Researcher: One residue stands out on this target: a glutamate on a helix, a negative charge with a leucine right beside it. The target is Terminase from Comamonadaceae, perhaps one domain of it, and the binder is a nanobody. Here are the sequences, both numbered sequentially along the chain.
Target: MMNSPFMQHMARVSAEREAITSGGGPMSGSAYEMVLAQLYEHTQTLKAIQSVERKVEVKRGMLADYSAYLEGVLAADTGAADQVVTTLMVWHIDAASYDTALQLADYIVRHKLSLPDRFERNVATLLVEEFGEAALKGRMEPGEAGLILAKVAEMTDPLDAHDQARAKLYKAMGYALADRLQDAESDYKTLSLEQAQGAHALLTRALELHAQIGVKKDLERLERRVKELTPPDPST
Starting nanobody: QVQLQESGGGLVQAGGSLRLSCVASGRTFSNFYMVWFRQAPGKERKFVAAIIVSITTYAESVKGRFTISRDNAKNTVHLQMNSLKPEDTAVYYCHSQDFSGSVQYWGKGTQVTVSS

Predicted starting complex, target first:
Amino acid sequence: MMNSPFMQHMARVSAEREAITSGGGPMSGSAYEMVLAQLYEHTQTLKAIQSVERKVEVKRGMLADYSAYLEGVLAADTGAADQVVTTLMVWHIDAASYDTALQLADYIVRHKLSLPDRFERNVATLLVEEFGEAALKGRMEPGEAGLILAKVAEMTDPLDAHDQARAKLYKAMGYALADRLQDAESDYKTLSLEQAQGAHALLTRALELHAQIGVKKDLERLERRVKELTPPDPST
Amino acid sequence: QVQLQESGGGLVQAGGSLRLSCVASGRTFSNFYMVWFRQAPGKERKFVAAIIVSITTYAESVKGRFTISRDNAKNTVHLQMNSLKPEDTAVYYCHSQDFSGSVQYWGKGTQVTVSS
Repeated sequence: MMNSPFMQHMARVSAEREAITSGGGPMSGSAYEMVLAQLYEHTQTLKAIQSVERKVEVKRGMLADYSAYLEGVLAADTGAADQVVTTLMVWHIDAASYDTALQLADYIVRHKLSLPDRFERNVATLLVEEFGEAALKGRMEPGEAGLILAKVAEMTDPLDAHDQARAKLYKAMGYALADRLQDAESDYKTLSLEQAQGAHALLTRALELHAQIGVKKDLERLERRVKELTPPDPST
Repeated sequence: QVQLQESGGGLVQAGGSLRLSCVASGRTFSNFYMVWFRQAPGKERKFVAAIIVSITTYAESVKGRFTISRDNAKNTVHLQMNSLKPEDTAVYYCHSQDFSGSVQYWGKGTQVTVSS
């Protein structure tokens, strides 16, 4: 029903055409209604699951069912109001599918789409908090986390987000730059000056936004590392 | 791969101003973390300023006088240098690094000379 190359192509073309026809208004059409009905059924299935770990596993298996639809909507790039696109952005974050999540996030931010009310946060706050939390909890590959987080930071920088949520993003970015995400016991003794300075700046900003963010010991260690790499002039 | 090209250096009298630019070229490149260093003759390279997205940090010796800024559409980072002192005389280098720390790029530098 959904897996043949021909059926995937038709689903993509139908979604693209419906997005073009909808323009900047609400998304509409039979392809959209079919995918929205599928989204409802998947949401009910997920509500029946109590384990967070199992819910993520099941959700990950559901993502492929939306790929052709999402490709068509992204290709049209019209910004039609679309509950499927906004919900699937969140599901891709939850499932650690960050490349697709970033593509959907870029679309949502550029077109100023709103999340469904049940998420209880604006787009900017959700993005900075969920990506930051994912990195801090080790759900991102450490070698990829810095770039992912920097893209989120650039995308959300001009937007209004809760200070505590944005502080999580800056903390995660600082830890990524300082190689801390793969080594929770790091004392920062192997960092270059650039890493130490940048991490210090990021963690300082996180602390300014949220005094309880928990980076004061990190800042002390980073300051020590910077001093090690920047000996004072002998004179003056 | 990625090439960094500084410009805007020159000779200026103390109290004057200069604006340095660093343009990144080559293949697609993330310029999220950009740094200016400077090196006076016979001295080690010293940190001047850095920008990470919109977050800026400065060496104490230039704070309040220098401003780092970024134009992502042009892959360019600027260093506005005001109230220049003879002590600011150096070759200024643009530096970029990805967040993994494994890939680093350096420009060839631009000379800034501040006469008394």
Which glutamate is it, and what meets it?

Modeller: It is E194. In the starting pose the binder's Y33, in CDR1, lies against it and hydrogen-bonds to its backbone, and framework F37 touches it too. Nearby, F99 in CDR3 sits among the target's G146, A150, M173 and L177, while CDR2 covers D157, Y170, A201 and R205. Every structure and every outcome we discuss is calculated; nothing has been measured in a lab.

Researcher: Take T57Q/F99M, in CDR2 and CDR3. Is this mutant predicted to be the better binder?

Modeller: No, predicted worse, so the parent stays. Q57 keeps T57's contact with the target's A201. M99 still reaches G146, A150 and M173 but loses L177, and the binder's I55 lets go of A201. The thinner greasy contact may explain the drop, though the two mutations can't be separated.

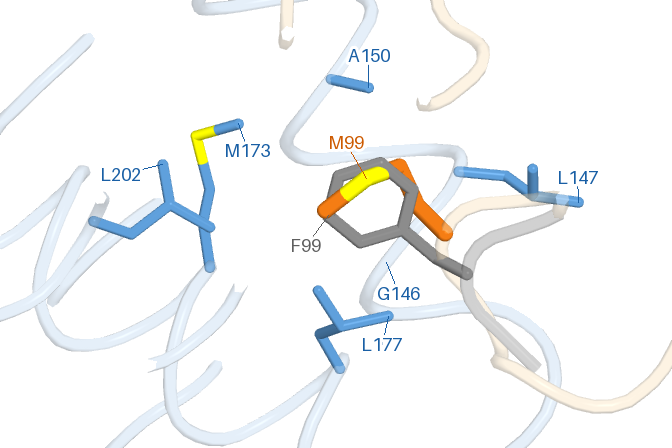
F99M beside target residues G146, A150, M173 and L177, with the old side chain gray, the new one orange and the target blue. Here and below, any dashes link polar atoms that lie close in one sampled model; the text follows the consensus of the predictions, so the two can differ.

Researcher: With Y33L/T57I, in CDR1 and CDR2, is binding to the target tightened or loosened?

Modeller: Loosened, and by a lot, in the prediction; the parent stays. Y33 touches L177, E194 and G198 and hydrogen-bonds to the backbone of the last two. L33 keeps only E194. I57 holds A201 and adds Q197, but I52 loses G198. The missing hydrogen bonds may matter, in this pairing at least.

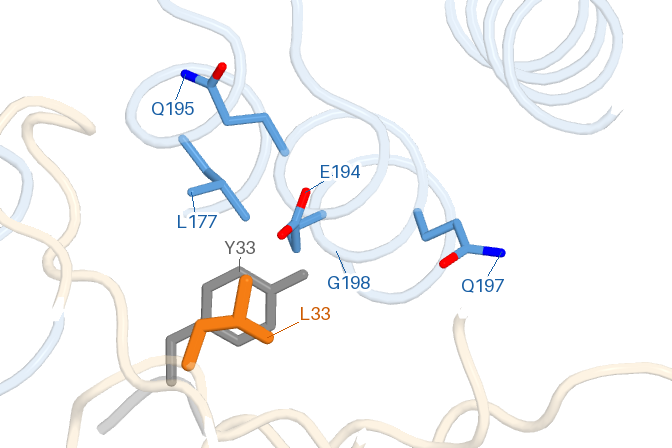
Y33L near target residues L177, E194 and G198.

Researcher: Explain how F32V/Y33R, both in CDR1, changes binding.

Modeller: It is predicted to erode it; the parent stays. Position 32 has no steady target contact before or after. R33 touches E194 and G198 but loses L177 and both hydrogen bonds, and F37 drops E194. A positive charge near E194 sounds attractive, but the model shows no salt bridge, so it probably doesn't repay what tyrosine gave.

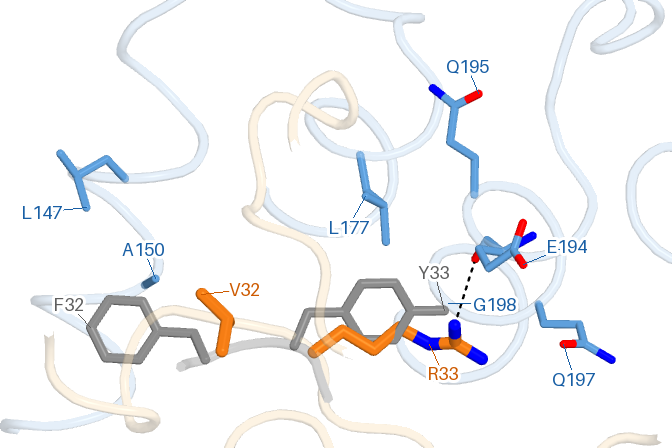
Y33R and F32V near target residues L177, E194 and G198.

Researcher: Is S30I/S54N/I55D/F99Q predicted to be the better binder? That is one mutation in CDR1, two in CDR2 and one in CDR3.

Modeller: No, predicted far worse, and the parent stays. In the parent, S30 only grazes L147, S54 hydrogen-bonds to D157, I55 covers Y170, A201 and R205, and F99 fills its greasy patch. The model can't place the mutant reliably, so there are no new contacts to read. Putting polar D55 and Q99 where greasy side chains sat is a likely part of the trouble.

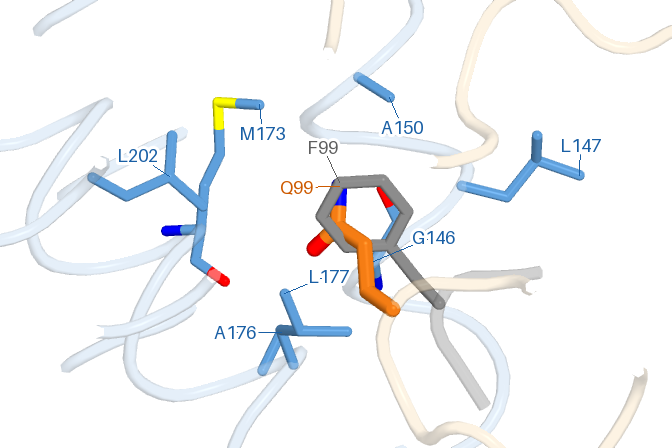
F99Q laid onto the earlier design's pose, near target residues G146, A150, M173 and L177.

Researcher: With N31L/Y33L, both in CDR1, is binding tightened or loosened?

Modeller: Tightened, by the prediction, and this mutant becomes the parent. N31 has no steady contact; L31 reaches the target's L147, A150, K151 and E154. L33 again keeps only E194, and I52 loses G198. Elsewhere T57 gains Q197, H95 gains a hydrogen bond to E194, and Q97 touches E194. The new greasy contact from L31 plausibly outweighs what Y33 gave up. So Y33L isn't harmful in every setting.

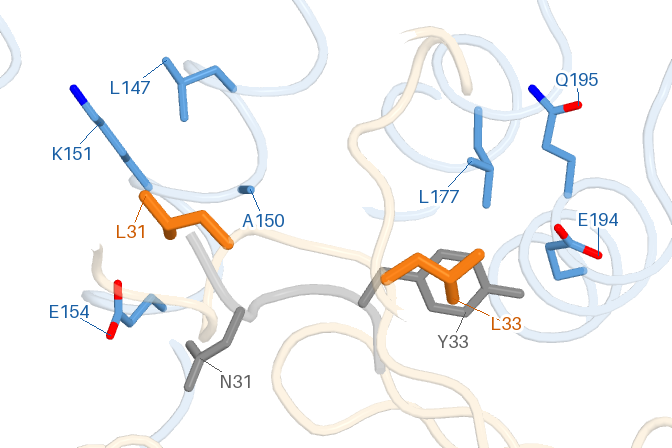
N31L and Y33L near target residues L147, A150, K151, E154 and E194.

Researcher: On that parent, how does L31Y/I52L/I55L/F99Y change binding? It touches all three CDRs.

Modeller: It is predicted to erode it badly; the parent stays. Before, L31 lies along L147, A150, K151 and E154, I52 touches L202, I55 covers Y170, A201, L202 and R205, and F99 sits among G146, A150, M173, A176 and L177. Afterwards the model has no trustworthy placement. All four swaps are fairly conservative, and the contacts don't say which one hurts.

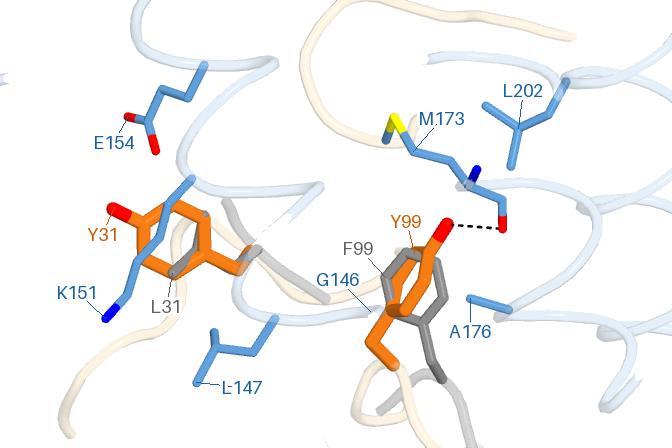
F99Y and L31Y near target residues G146, L147, K151, E154 and M173.

Researcher: Is L33K/Q97E, in CDR1 and CDR3, predicted to be the better binder?

Modeller: No, predicted far worse; the parent stays. L33 rests on E194, and Q97 both touches it and hydrogen-bonds to it. The mutant's pose is too uncertain to read. E97 would bring a negative charge towards E194, so repulsion is a reasonable suspicion, and K33 evidently doesn't rescue it.

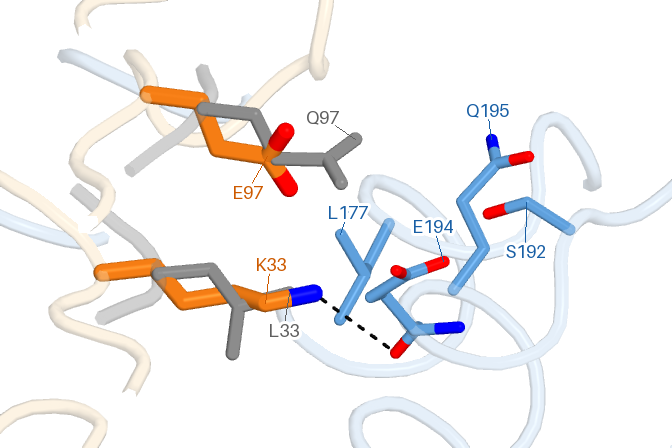
L33K and Q97E near target residues L177, E194 and Q195.

Researcher: With L33R/I55R, in CDR1 and CDR2, is binding tightened or loosened?

Modeller: Loosened severely, according to the model, so the parent stays. L33 gives up its place on E194, and I55 its place among Y170, A201, L202 and R205, with no dependable pose to replace them. R55 would put a positive charge near the target's own R205, which probably repels it.

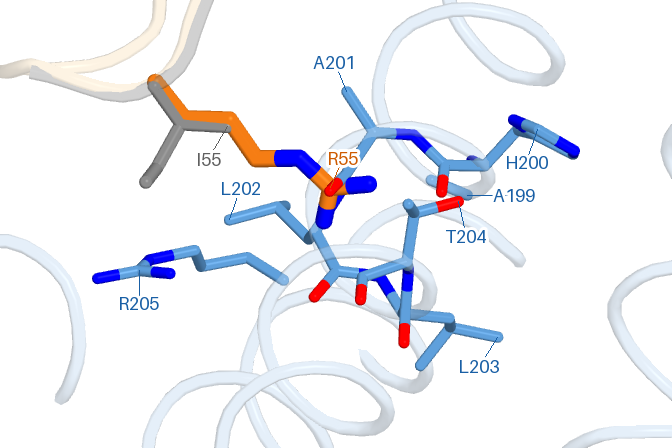
I55R laid onto the earlier design's pose, near target residues A201, L202 and R205.

Researcher: Explain what I55V/Q97L does, in CDR2 and CDR3.

Modeller: It is predicted to boost binding, and it becomes the parent. V55 keeps all four of I55's contacts: Y170, A201, L202 and R205. L97 gives up Q97's hydrogen bond to E194 and only lightly meets L177, E194 and Q195. The contacts don't explain the gain; they show only that the smaller valine still covers its patch.

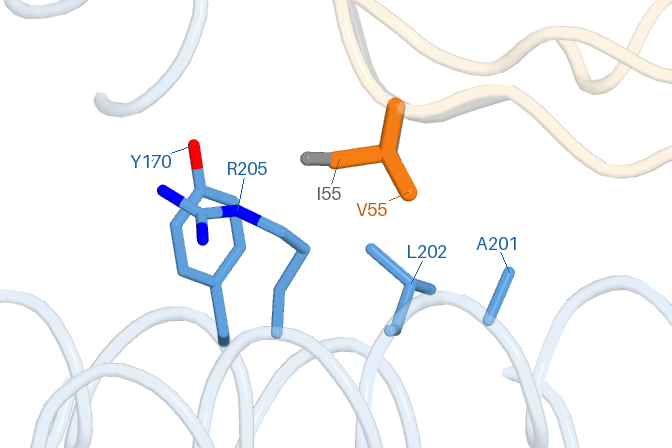
I55V near target residues Y170, A201, L202 and R205.

Researcher: Is S54D/F99Y, in CDR2 and CDR3, predicted to be the better binder?

Modeller: No, predicted worse; the parent stays. S54 hydrogen-bonds to D157. D54 sits against it with the same negative charge, though it gains a hydrogen bond to Y170. Y99 leaves the patch of G146, A150, M173, A176 and L177 for L147 alone, and L31 loses A150, K151 and E154. Charge repulsion at D157 may contribute, but the mutations came together.

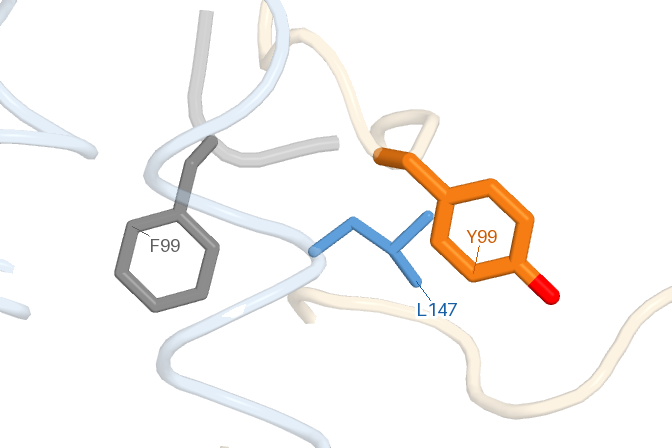
F99Y beside target residue L147, with the old binder laid onto the new pose.

Researcher: With L33S/G101E, in CDR1 and CDR3, is binding tightened or loosened?

Modeller: Loosened, by a large predicted margin; the parent stays. S33 loses L33's hold on E194, and E101 loses G101's faint contact with Q195. L31 drops A150, K151 and E154. F32 gains A150, I52 gains G198, and R70 forms a salt bridge with E154, yet these don't compensate. Serine is probably too small and polar to do leucine's job.

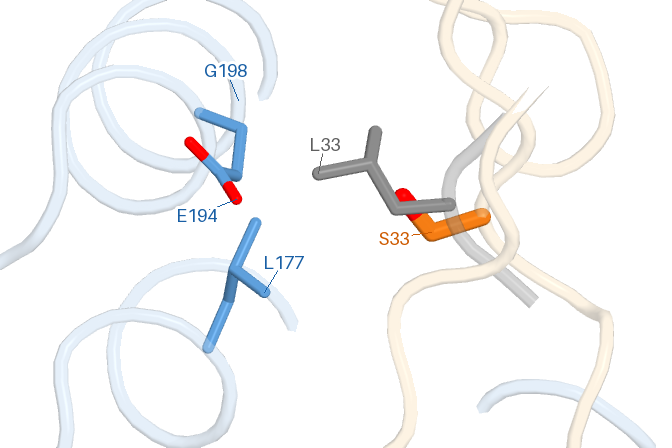
L33S near target residues L177, E194 and G198.

Researcher: How does I52Y/G101F, in CDR2 and CDR3, change binding?

Modeller: It is predicted to erode it strongly; the parent stays. Y52 holds L202 and adds G198 and A201, while F101 swaps a faint touch on Q195 for A176 and L177. But T57 loses Q197, and F99 trades G146 and M173 for L147. Two bulky rings may be displacing their neighbours, so new contacts alone don't guarantee a gain.

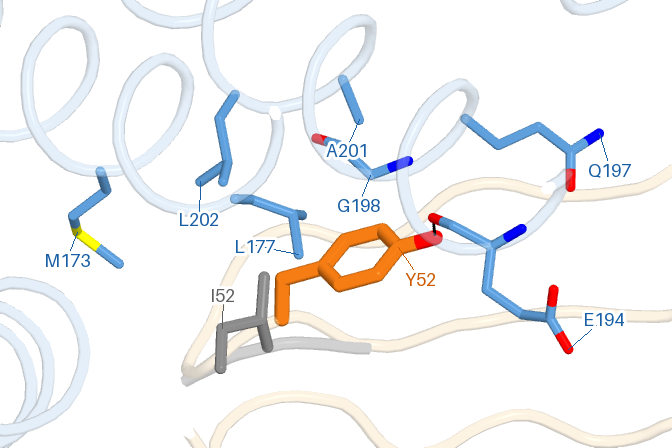
I52Y near target residues Q197, G198, A201 and L202.

Researcher: Is F32D/I52V/T57N/F99M predicted to be the better binder? That is one mutation in CDR1, two in CDR2 and one in CDR3.

Modeller: Yes, predicted better, and it becomes the parent. D32 still has no steady contact, and V52 keeps L202. N57 stays on A201 and now hydrogen-bonds to Q197, backbone included, which suits a polar amide. M99 keeps G146, A150 and L177 but loses M173 and A176. F37 gains L193, and D98 and S100 gain L147. No single mutation can claim the credit.

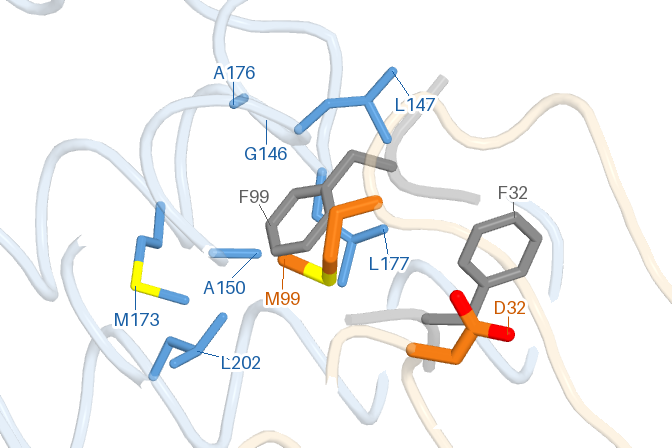
F99M and F32D near target residues G146, L147, A150, M173 and L177.

Researcher: With L31F/L97G, in CDR1 and CDR3, is binding tightened or loosened?

Modeller: Seemingly neither; it is predicted comparable, so the parent stays. F31 keeps A150, K151 and E154 and adds L147. G97 loses L97's light contacts. S30's hydrogen bond to E154 goes, but N72 gains one there and V53 touches it; D98 loses L147 and M99 loses A150. Gains and losses may simply cancel.

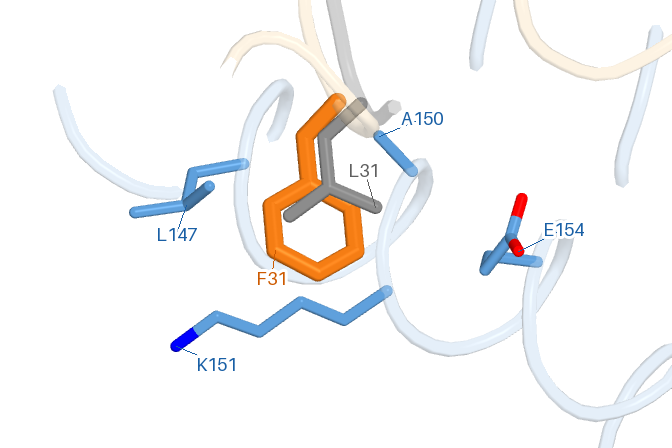
L31F near target residues L147, A150, K151 and E154.

Researcher: Explain how L33A/S54K, in CDR1 and CDR2, changes binding.

Modeller: It is predicted to erode it; the parent stays. K54 replaces S54's hydrogen bond to D157 with a salt bridge, a sensible charge match. A33, however, loses both E194 and G198, and S100 loses L147, while L97 firms up on L177, E194 and Q195. Alanine is probably too short to fill leucine's place.

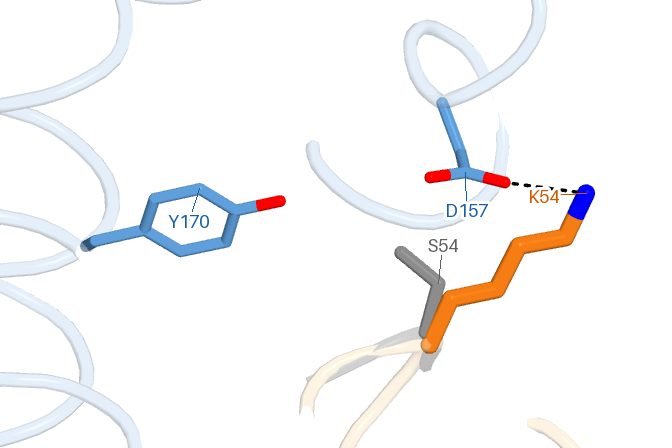
S54K near target residues D157 and Y170.

Researcher: Is L31R/N57H, in CDR1 and CDR2, predicted to be the better binder?

Modeller: No, predicted comparable; the parent stays. R31 keeps A150, K151 and E154, pairing with E154's charge but sitting near K151's like charge, which may balance out. H57 keeps a hydrogen bond to Q197 and contact with A201, loses the bond to Q197's backbone and adds H200. V53 gains E154.

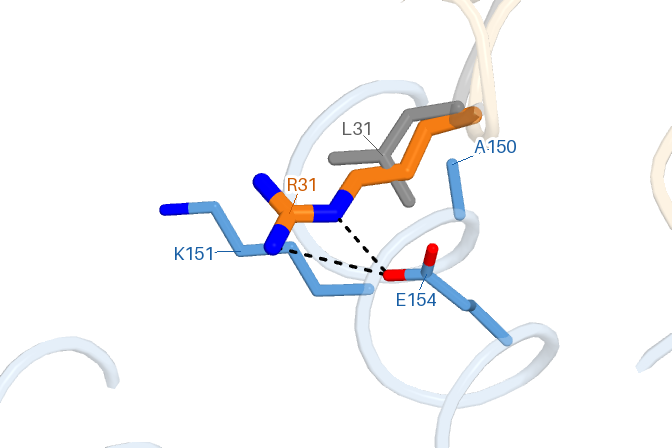
L31R near target residues A150, K151 and E154.

Researcher: With S30R/N57T, in CDR1 and CDR2, is binding tightened or loosened?

Modeller: Neither, as far as the model can tell; the parent stays. R30 turns S30's hydrogen bond to E154 into a salt bridge. T57 keeps A201 but loses both hydrogen bonds to Q197. V53 gains E154 and F37 loses L193. The new charge pair may offset the lost hydrogen bonds.

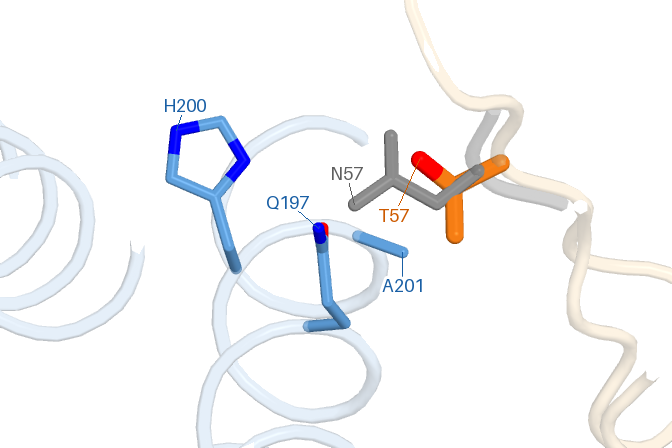
N57T near target residues Q197, H200 and A201.

Researcher: So which design stands at the end?

Modeller: The F32D/I52V/T57N/F99M mutant, which also carries N31L, Y33L, I55V and Q97L. It is predicted to bind far better than the start, with a confident modelled interface.
Final design: QVQLQESGGGLVQAGGSLRLSCVASGRTFSLDLMVWFRQAPGKERKFVAAIVVSVTNYAESVKGRFTISRDNAKNTVHLQMNSLKPEDTAVYYCHSLDMSGSVQYWGKGTQVTVSS

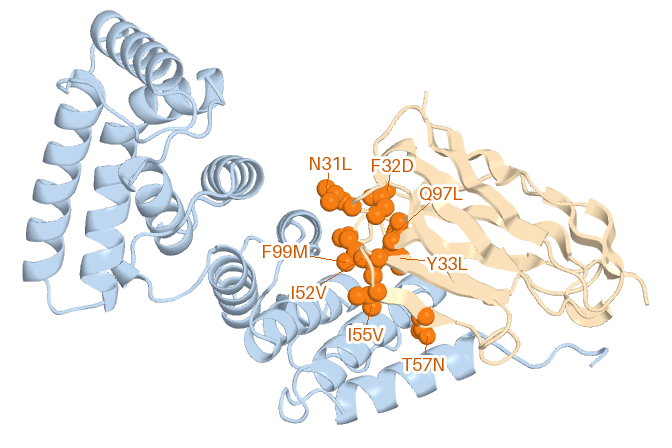
The whole final complex, target pale blue and binder pale orange, with the side chains that differ from the start as orange spheres.

Researcher: What does this target want from a binder?

Modeller: The predictions favor greasy side chains at three places. Position 33 does best as leucine, over E194 and G198; arginine, lysine, serine and alanine there all came in weaker mutants. Position 55 wants isoleucine or valine against Y170, A201, L202 and R205, not a charge. Position 99 wants phenylalanine or methionine by G146, A150 and L177; tyrosine and glutamine fared poorly, and even methionine did so beside T57Q.

Position 31 is more tolerant: leucine, phenylalanine and arginine all hold up near A150, K151 and E154. At 57, asparagine suits Q197, with histidine and threonine comparable in their pairings. At 54, serine's hydrogen bond to D157 is the safe choice, since aspartate, asparagine and lysine all came in weaker mutants. At 52, a modest isoleucine or valine on L202 looks safer than tyrosine.

Avoid adding negative charge near E194 or D157, or positive charge near R205. Keep framework F37 and F47 on L193, E194 and Q197, and K43 and K46 paired with D233; none of these four was varied. Nearly every lesson carries some doubt, because the mutations always came in groups.